The starting design is a 70-residue minibinder that lays two helices and a C-terminal tail against its target, AmmeMemoRadiSam system protein A from unclassified Blastocatellia.

Target sequence: MSVDFPPDNISPTDLARISVESFVRDHVVIEPPRNPQGILAGRAGAFVTLRMRDGDLRGCIGTILPLKPTVAAEIIENAIGAACRDHRFSRVLPEELVDIVYGVDVLSAPEPVSGPEELDPLRFGIIISSVDGFRRGVLLPGISGIQTVEQQWQAVHSKAGISIGEKVLIQRFTVTRFGKD

Starting binder sequence: PNYEGMGYRALLEAVAREFIKLFDAVDAFIKEARKRGANGESIERFAREHKAVKDGVLDVFRSLLQMPAQ

Predicted starting complex, target first:
């Protein structure tokens, strides 16, 4: 369809924006930059966050295990996911696009956690998984209203549908954050 | 890959990693064949068909592994 490629040095948030705009307006999935530069060239999980101009969450979808060869390609797909496949929200409509602000988090490879001293909701995101693997919750670091380990612990259990006290597998990760938190 | 003792999500990710390794190997082959001047139409048809299969398989894994985080 389109033969135009985004600039090789496009910012992650601009890439997310043009991915959402192209898909919402025209149902077109853009191609990634031909020779992505910097962090876009790496291979990592990524989350795309959409907020309304007033700050309200509009969608947040991502992958922890990178499924694309580049962060650029990962952002393109997860931007569409945040706009159209976050089941907490209706699909983004073309008339909403002008009011959407984009954020992108590029994840480090998660690492296992053995104790609460390894948690810090300002520095690290958290992943918890039930032992059977069917329930999982993820929280990014630096989320408004989550400042203590206890707050992070309670929130991620609630998201995962896992009872406090149930045995869980715990991982942490860092992000490189682009755009407004 | 060691699947024994894995929970469902860990197993799903382990399988996804194997598909990614396979697709990366095929991508590398295509790149090398183009560099060596392989028959353009034959290799380009293979590349298109490979891309279609890869995209379909990875879409399944994306639907199963994609998550909200806030």
């Amino acid at each position: 369809m389109s033969v135009d490629f985004p600039p090789d040095n496009i910012s992650p948030t601009d890439l997310a924006r043009i991915s959402v705009e192209s898909f919402v307006r025209d149902h077109v999935v853009i191609e990634p930059p031909r020779n992505p530069q910097g962090i876009l060239a790496g291979r990592a999980g990524a989350f795309v966050t959409l907020r309304m101009r007033d700050g309200d969450l509009r969608g947040c979808i991502g992958t922890i295990l990178p499924l694309k060869p580049t962060v650029a390609a990962e952002i393109i797909e997860n931007a569409i996911g945040a706009a159209c496949r976050d089941h907490r929200f209706s699909r983004v409509l073309p008339e909403e696009l002008v009011d959407i602000v984009y954020g992108v988090d590029v994840l480090s490879a998660p690492e296992p956690v053995s104790g609460p001293e390894e948690l810090d909701p300002l520095r690290f995101g958290i992943i918890i998984s039930s032992v059977d693997g069917f329930r999982r919750g993820v929280l990014l670091p630096g989320i408004s209203g989550i400042q203590t380990v206890e707050q992070q612990w309670q929130a991620v259990h609630s998201k995962a549908g896992i009872s406090i006290g149930e045995k869980v597998l715990i991982q942490r990760f860092t992000v490189t954050r682009f755009g407004k938190d | 890959p060691n699947y024994e003792g894995m929970g469902y999500r860990a197993l799903l990710e382990a399988v996804a990693r194997e598909f990614i390794k396979l697709f990366d190997a095929v991508d590398a082959f295509i790149k090398e064949a183009r560099k060596r001047g392989a028959n353009g139409e034959s290799i380009e048809r293979f590349a298109r068909e490979h891309k279609a299969v890869k995209d379909g398989v990875l879409d399944v894994f994306r639907s199963l592994l994609q998550m909200p985080a806030q």

The binder's first helix runs past the target's Asp132 to Arg136, Leu65, Leu67 and Arg43. Its second helix meets the target's Leu67, Glu74 and Glu77. The tail, residues 66 to 70, forms backbone hydrogen bonds with the target's Gly62 and Leu140 and ends near Thr49 and Arg51.

All structures and binding effects described here are model predictions, not experimental measurements. Each variant is made from, and compared with, the best design so far, called the template.

## Variant 1: position 20

The edit is isoleucine 20 to valine, where the binder's first helix rests against the target's Leu67. The variant ranks about the same, so the template stays. Valine keeps the contact, suggesting that isoleucine's extra carbon contributes little.

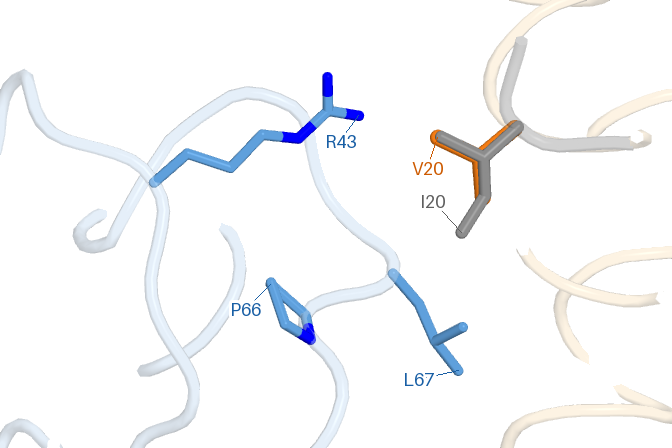
Isoleucine 20 to valine near the target's Arg43, Pro66 and Leu67, with the old side chain gray, the new one orange and target residues blue. Only one of the repeated predictions is pictured each time, with dashes for its possible hydrogen bonds; a bond that most other predictions lack is treated as absent in the text.

## Variant 2: position 69

This variant changes alanine 69 to glutamate. The tail's alanine sits against the target's Phe47 and Leu140, sharing a backbone hydrogen bond with the latter. It ranks far worse. No reliable placement of the binder emerges, but a plausible explanation is that this largely hydrophobic spot has little room beyond a methyl group.

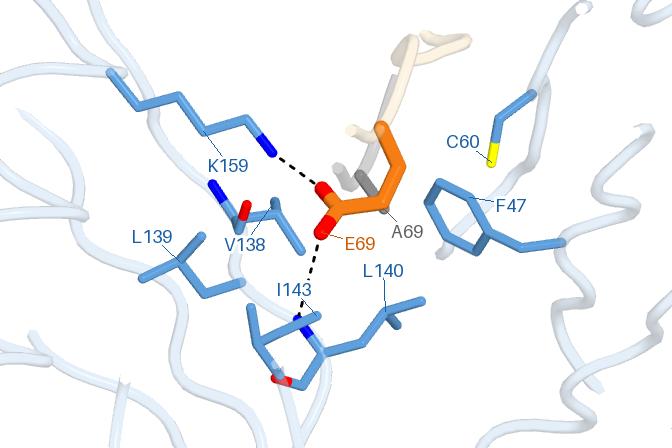
Alanine 69 to glutamate, with the target's Phe47, Val138 and Leu140.

## Variant 3: position 16

Here the edit is alanine 16 to methionine, at a first-helix position that only grazes the target's Leu65. The result ranks far worse, and the model cannot position the binder with confidence. The longer side chain may crowd the helix away from the target.

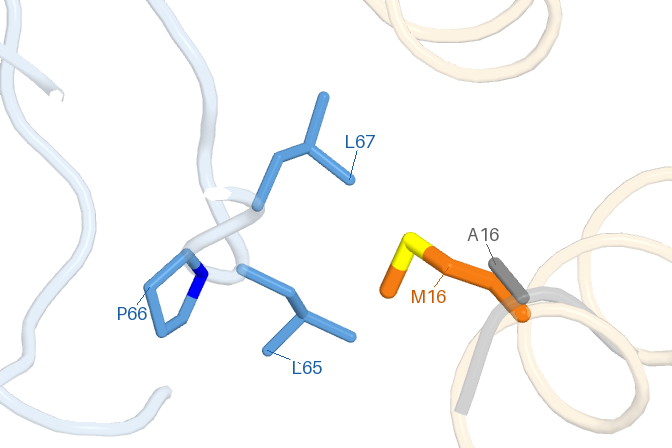
Alanine 16 to methionine beside the target's Leu65, Pro66 and Leu67.

## Variant 4: position 66

Changing glutamine 66 to glutamate alters a tail residue that leans on the target's Ile61. This variant ranks better and becomes the template. Glutamate keeps that contact and adds a salt bridge to the target's Arg85, although the binder's Gln70 loses touch with the target's Leu57. The benefit probably comes from gaining a complementary charge with almost no change in shape.

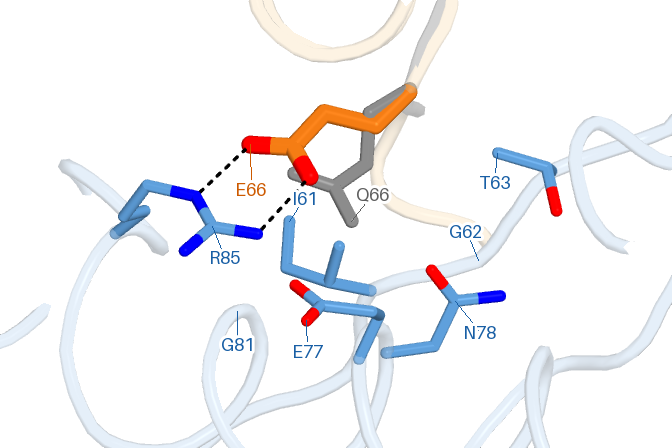
Glutamine 66 to glutamate, with the target's Ile61 and Arg85.

## Variant 5: positions 24, 61 and 66

Three edits come together: aspartate 24 to glutamate, phenylalanine 61 to leucine and glutamate 66 to lysine. The old residues respectively pair with the target's Arg43, brush Leu67, and contact Ile61 and Arg85. The combination ranks worse.

The binder's Glu24 keeps its salt bridge and its Leu61 remains a marginal contact. Lys66 trades the salt bridge for a hydrogen bond to the backbone of the target's Arg85. Reversing that charge may hurt, but the effects cannot be separated here.

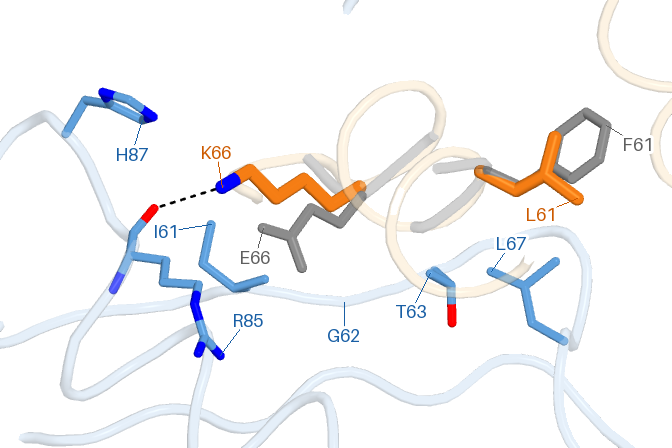
Glutamate 66 to lysine and phenylalanine 61 to leucine, with the target's Ile61, Leu67 and Arg85.

## Variant 6: position 62

On the second helix, the edit is arginine 62 to tyrosine. The arginine touches the target's Leu67, forms salt bridges with Glu74 and Glu77 and hydrogen-bonds to Asn78, but lies near the positive Lys68 and Arg85. The variant ranks better and takes over as the template.

Tyrosine fits against the target's Thr63, Leu67, Lys68 and Glu77 and hydrogen-bonds to Glu74. On this surface of mixed charge, a neutral ring likely offers broad packing without repulsion, outweighing the lost salt bridges.

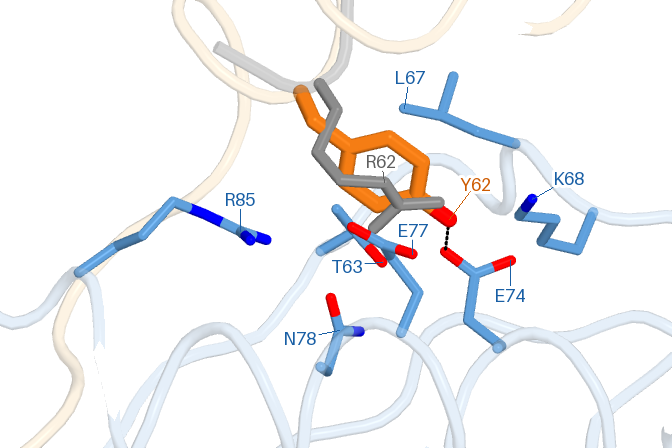
Arginine 62 to tyrosine among the target's Thr63, Leu67, Lys68, Glu74 and Glu77.

## Variant 7: positions 9, 20 and 68

The edits are arginine 9 to aspartate, isoleucine 20 to valine and proline 68 to aspartate. Arg9 lies against the target's Gly133 and the like-charged Arg136, Ile20 meets Leu67, and Pro68 skims several target residues, including Arg88 and Lys159. Together the edits rank better, and all three enter the template.

The binder's Asp9 forms a salt bridge with the target's Arg136, a hydrogen bond with Ser129 and a backbone hydrogen bond with Gly133. Its Asp68 pairs with the target's Arg88 and Lys159, despite the nearby Asp86, and its Val20 still meets Leu67. Since valine alone made no difference earlier, one or both aspartates probably account for the gain.

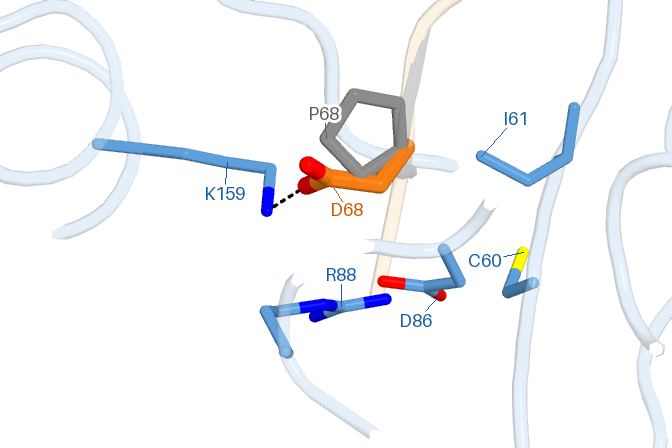
Proline 68 to aspartate, with the target's Asp86, Arg88 and Lys159.

## Variant 8: position 24

Taken alone, aspartate 24 to glutamate lengthens the binder's salt-bridge partner for the target's Arg43. It ranks worse. The bridge survives, but the binder's Phe61 loses its packing against the target's Leu67, so the extra length may nudge the helices out of position. This edit could also have contributed to the result of variant 5.

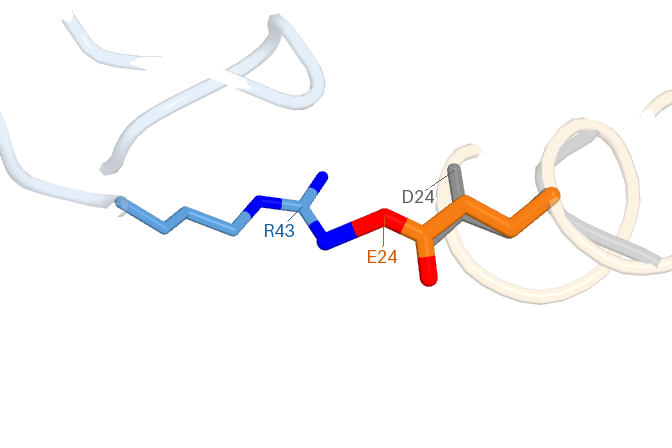
Aspartate 24 to glutamate beside the target's Arg43.

## Variant 9: position 13

The edit glutamate 13 to aspartate shortens a first-helix residue that touches the target's Leu65 and pairs with Arg136. The ranking is essentially unchanged, and the template keeps glutamate. Both interactions persist, so either acid seems to reach. Elsewhere, the binder's Arg17 leaves the target's Leu65 while its Met67 picks up the target's Ile64.

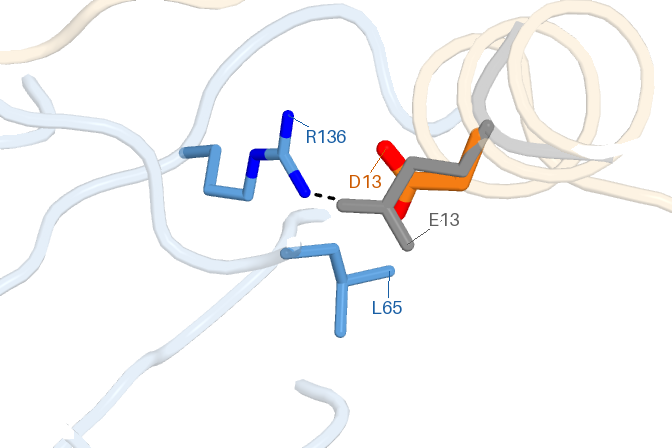
Glutamate 13 to aspartate, with the target's Leu65 and Arg136.

## Variant 10: positions 13, 24 and 66

This variant combines glutamate 13 to aspartate, aspartate 24 to glycine and glutamate 66 to aspartate. The old residues form salt bridges with the target's Arg136, Arg43 and Arg85, respectively. It ranks far worse, with no dependable model of the complex.

Because Asp13 is tolerated alone, suspicion falls on the binder's other edits. Glycine removes a charge and can destabilize a helix, while the shorter Asp66 may not reach its partner.

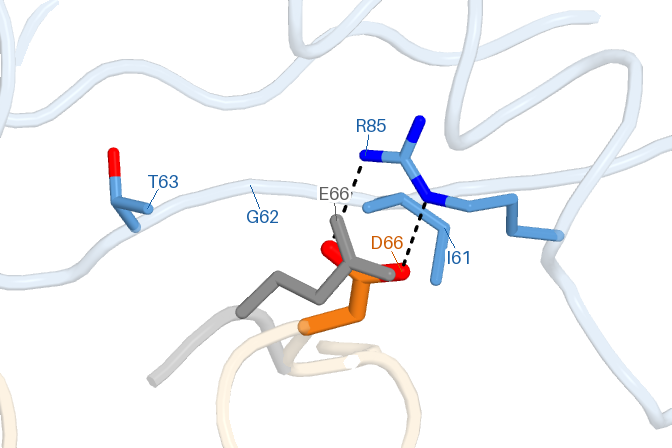
Glutamate 66 to aspartate near the target's Ile61 and Arg85.

## Variant 11: positions 20, 58 and 65

The edits are valine 20 to leucine, leucine 58 to tyrosine and leucine 65 to alanine. All three old side chains touch the target's Leu67, Leu58 only lightly. Against the template, this ranks far worse.

The binder's Leu20 now meets the target's Pro69, its Tyr58 meets Lys68, and its Ala65 makes only glancing contacts. Its Tyr8 and Asp9 also lose their hydrogen bonds to the target's Asp132, Ser129 and Gly133. Reshaping this hydrophobic cluster apparently shifts the first helix, though no single edit can be blamed.

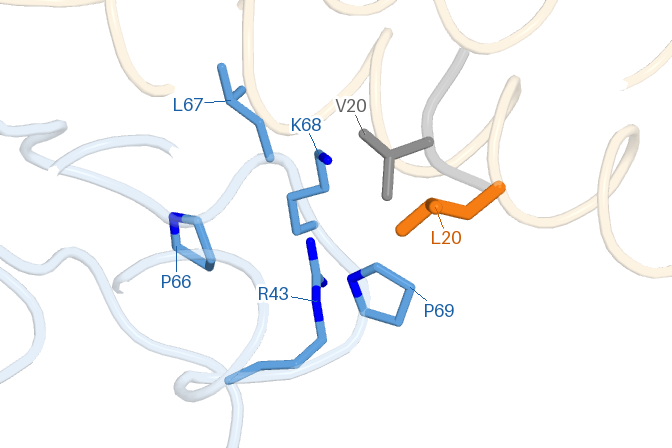
Valine 20 to leucine, with the target's Leu67, Lys68 and Pro69.

## Variant 12: position 69

With alanine 69 to arginine, the edit falls on a tail residue nestled against the target's Phe47, Val138 and Leu140. The variant ranks far worse. Arginine gains a salt bridge to the target's Asp181, but approaches the positive Arg51 and Arg177 and loses the backbone hydrogen bond with Leu140. The binder's Gln70 also loses its hydrogen bonds to the target's Thr49 and Arg51. With both charges faring poorly here, size is the likelier problem.

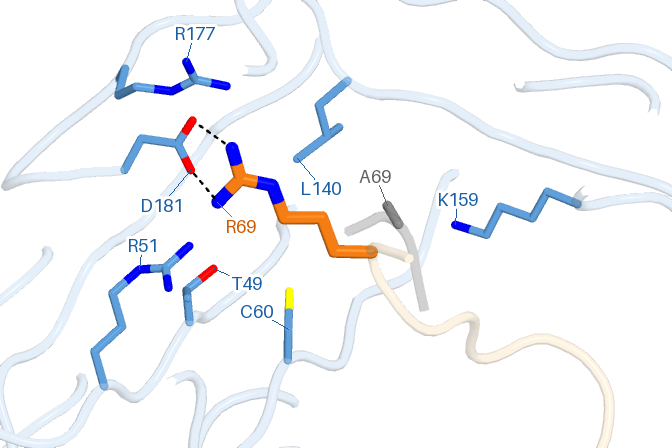
Alanine 69 to arginine, with the target's Arg51, Leu140, Arg177 and Asp181.

## Variant 13: positions 62, 67 and 69

The edits are tyrosine 62 to isoleucine, methionine 67 to threonine and alanine 69 to tyrosine. Tyr62 spans the target's Thr63, Leu67, Lys68, Glu74 and Glu77, Met67 lies along Arg136 to Val138, and Ala69 sits by Phe47 and Leu140. This combination ranks far worse.

The binder's Ile62 retains only the target's Leu67 and Glu77. Its Thr67 keeps the backbone bond to the target's Gly62 but leaves the strand for Phe47. Its Tyr69 hydrogen-bonds to the target's Thr49, which Gln70 gives up, and loses the backbone bond to Leu140. Any of these changes could contribute.

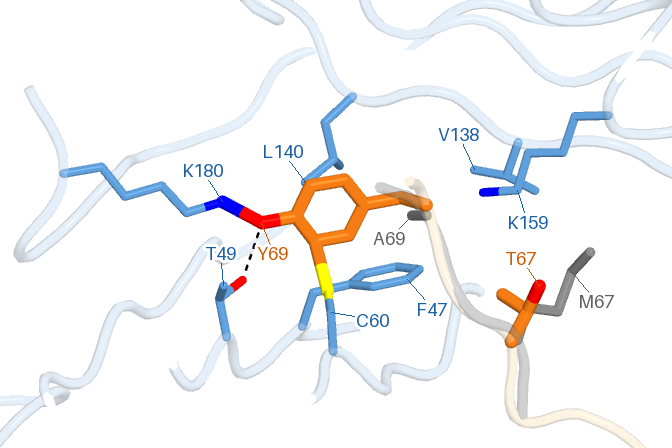
Alanine 69 to tyrosine and methionine 67 to threonine, with the target's Phe47, Thr49, Val138 and Leu140.

## Variant 14: position 68

The edit is aspartate 68 to histidine. This tail aspartate pairs with the target's Arg88 and Lys159 while sitting near Asp86. The variant ranks level with the template, which is retained. Histidine rests on the target's Arg88 and hydrogen-bonds to Lys159. Relief from repulsion by Asp86 may offset the lost salt bridges, so a negative charge appears optional here.

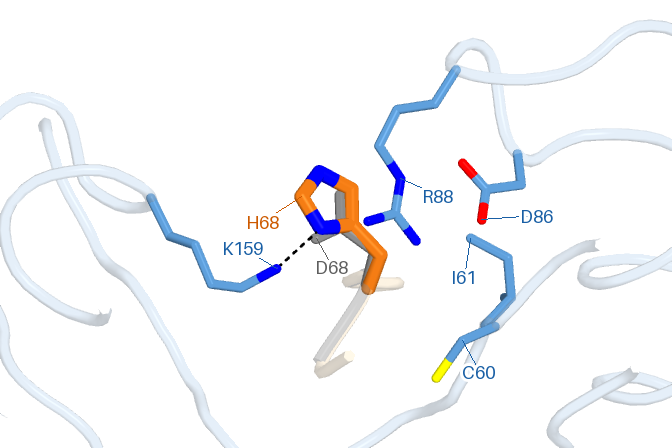
Aspartate 68 to histidine among the target's Asp86, Arg88 and Lys159.

## Variant 15: position 61

Changing phenylalanine 61 to arginine replaces a second-helix ring that contacts the target's Leu67. It ranks far worse, and the predicted placement is too uncertain to show contacts. A charged side chain probably suits this hydrophobic cluster poorly and might also disturb the binder's own fold.

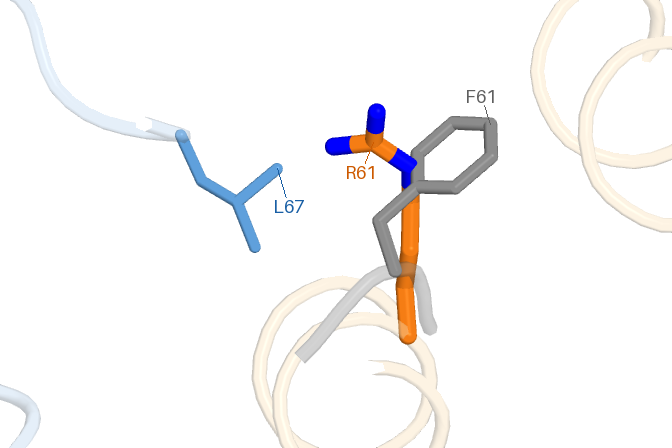
Phenylalanine 61 to arginine beside the target's Leu67.

## Variant 16: position 69

The edit alanine 69 to aspartate alters the binder's contact with the target's Phe47, Val138 and Leu140. The outcome is a far worse ranking. Aspartate still touches the target's Phe47 and Leu140, but its backbone hydrogen-bonds to Lys159 instead of Leu140, and the binder's Gln70 loses its bond to the target's Thr49. Even this modest enlargement seems to unseat the tail.

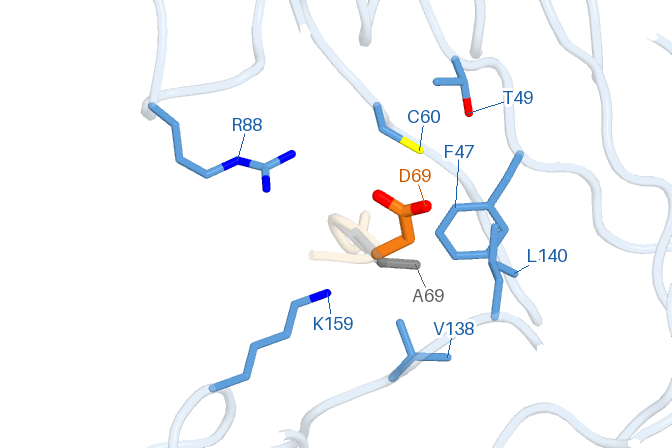
Alanine 69 to aspartate, with the target's Phe47, Thr49, Leu140 and Lys159.

## What the predictions favor

The best design is variant 7, which ranks far better than the start and has a confidently predicted interface. It carries Asp9, Val20, Tyr62, Glu66 and Asp68.

Final binder sequence: PNYEGMGYDALLEAVAREFVKLFDAVDAFIKEARKRGANGESIERFAREHKAVKDGVLDVFYSLLEMDAQ

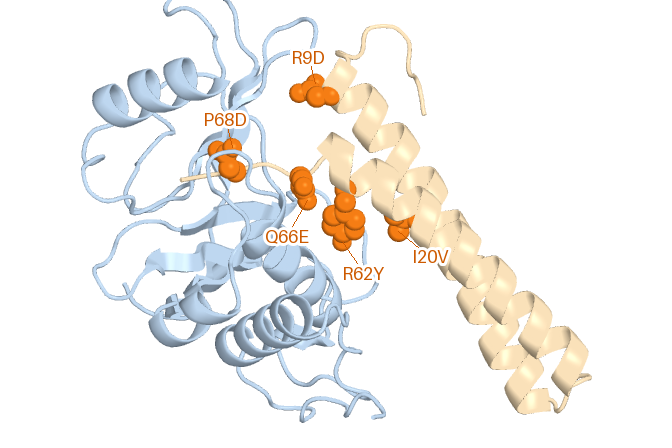
The final complex, with the target pale blue, the binder pale orange and side chains that differ from the start as orange spheres.

The predictions favor a closely fitted tail, with Met67 along the target's strand, Ala69 bonded through its backbone to the target's Leu140, and Gln70 reaching the target's Thr49 and Arg51. Every larger residue tried at binder position 69 ranks far worse.

Around the target's Leu67, they favor hydrophobic binder residues: valine or isoleucine at 20, phenylalanine at 61 and leucine at 65, with tyrosine alongside at 62. Methionine at 16 and arginine at 61 are best avoided.

The target's arginines suit acidic partners: binder positions 9 and 13 face Arg136, 24 faces Arg43, and 66 faces Arg85. Either acid serves at 13, and histidine can replace aspartate at 68, but the predictions prefer glutamate to glutamine at 66 and the shorter aspartate at 24. A salt bridge appears worthwhile only when it leaves the surrounding fit intact.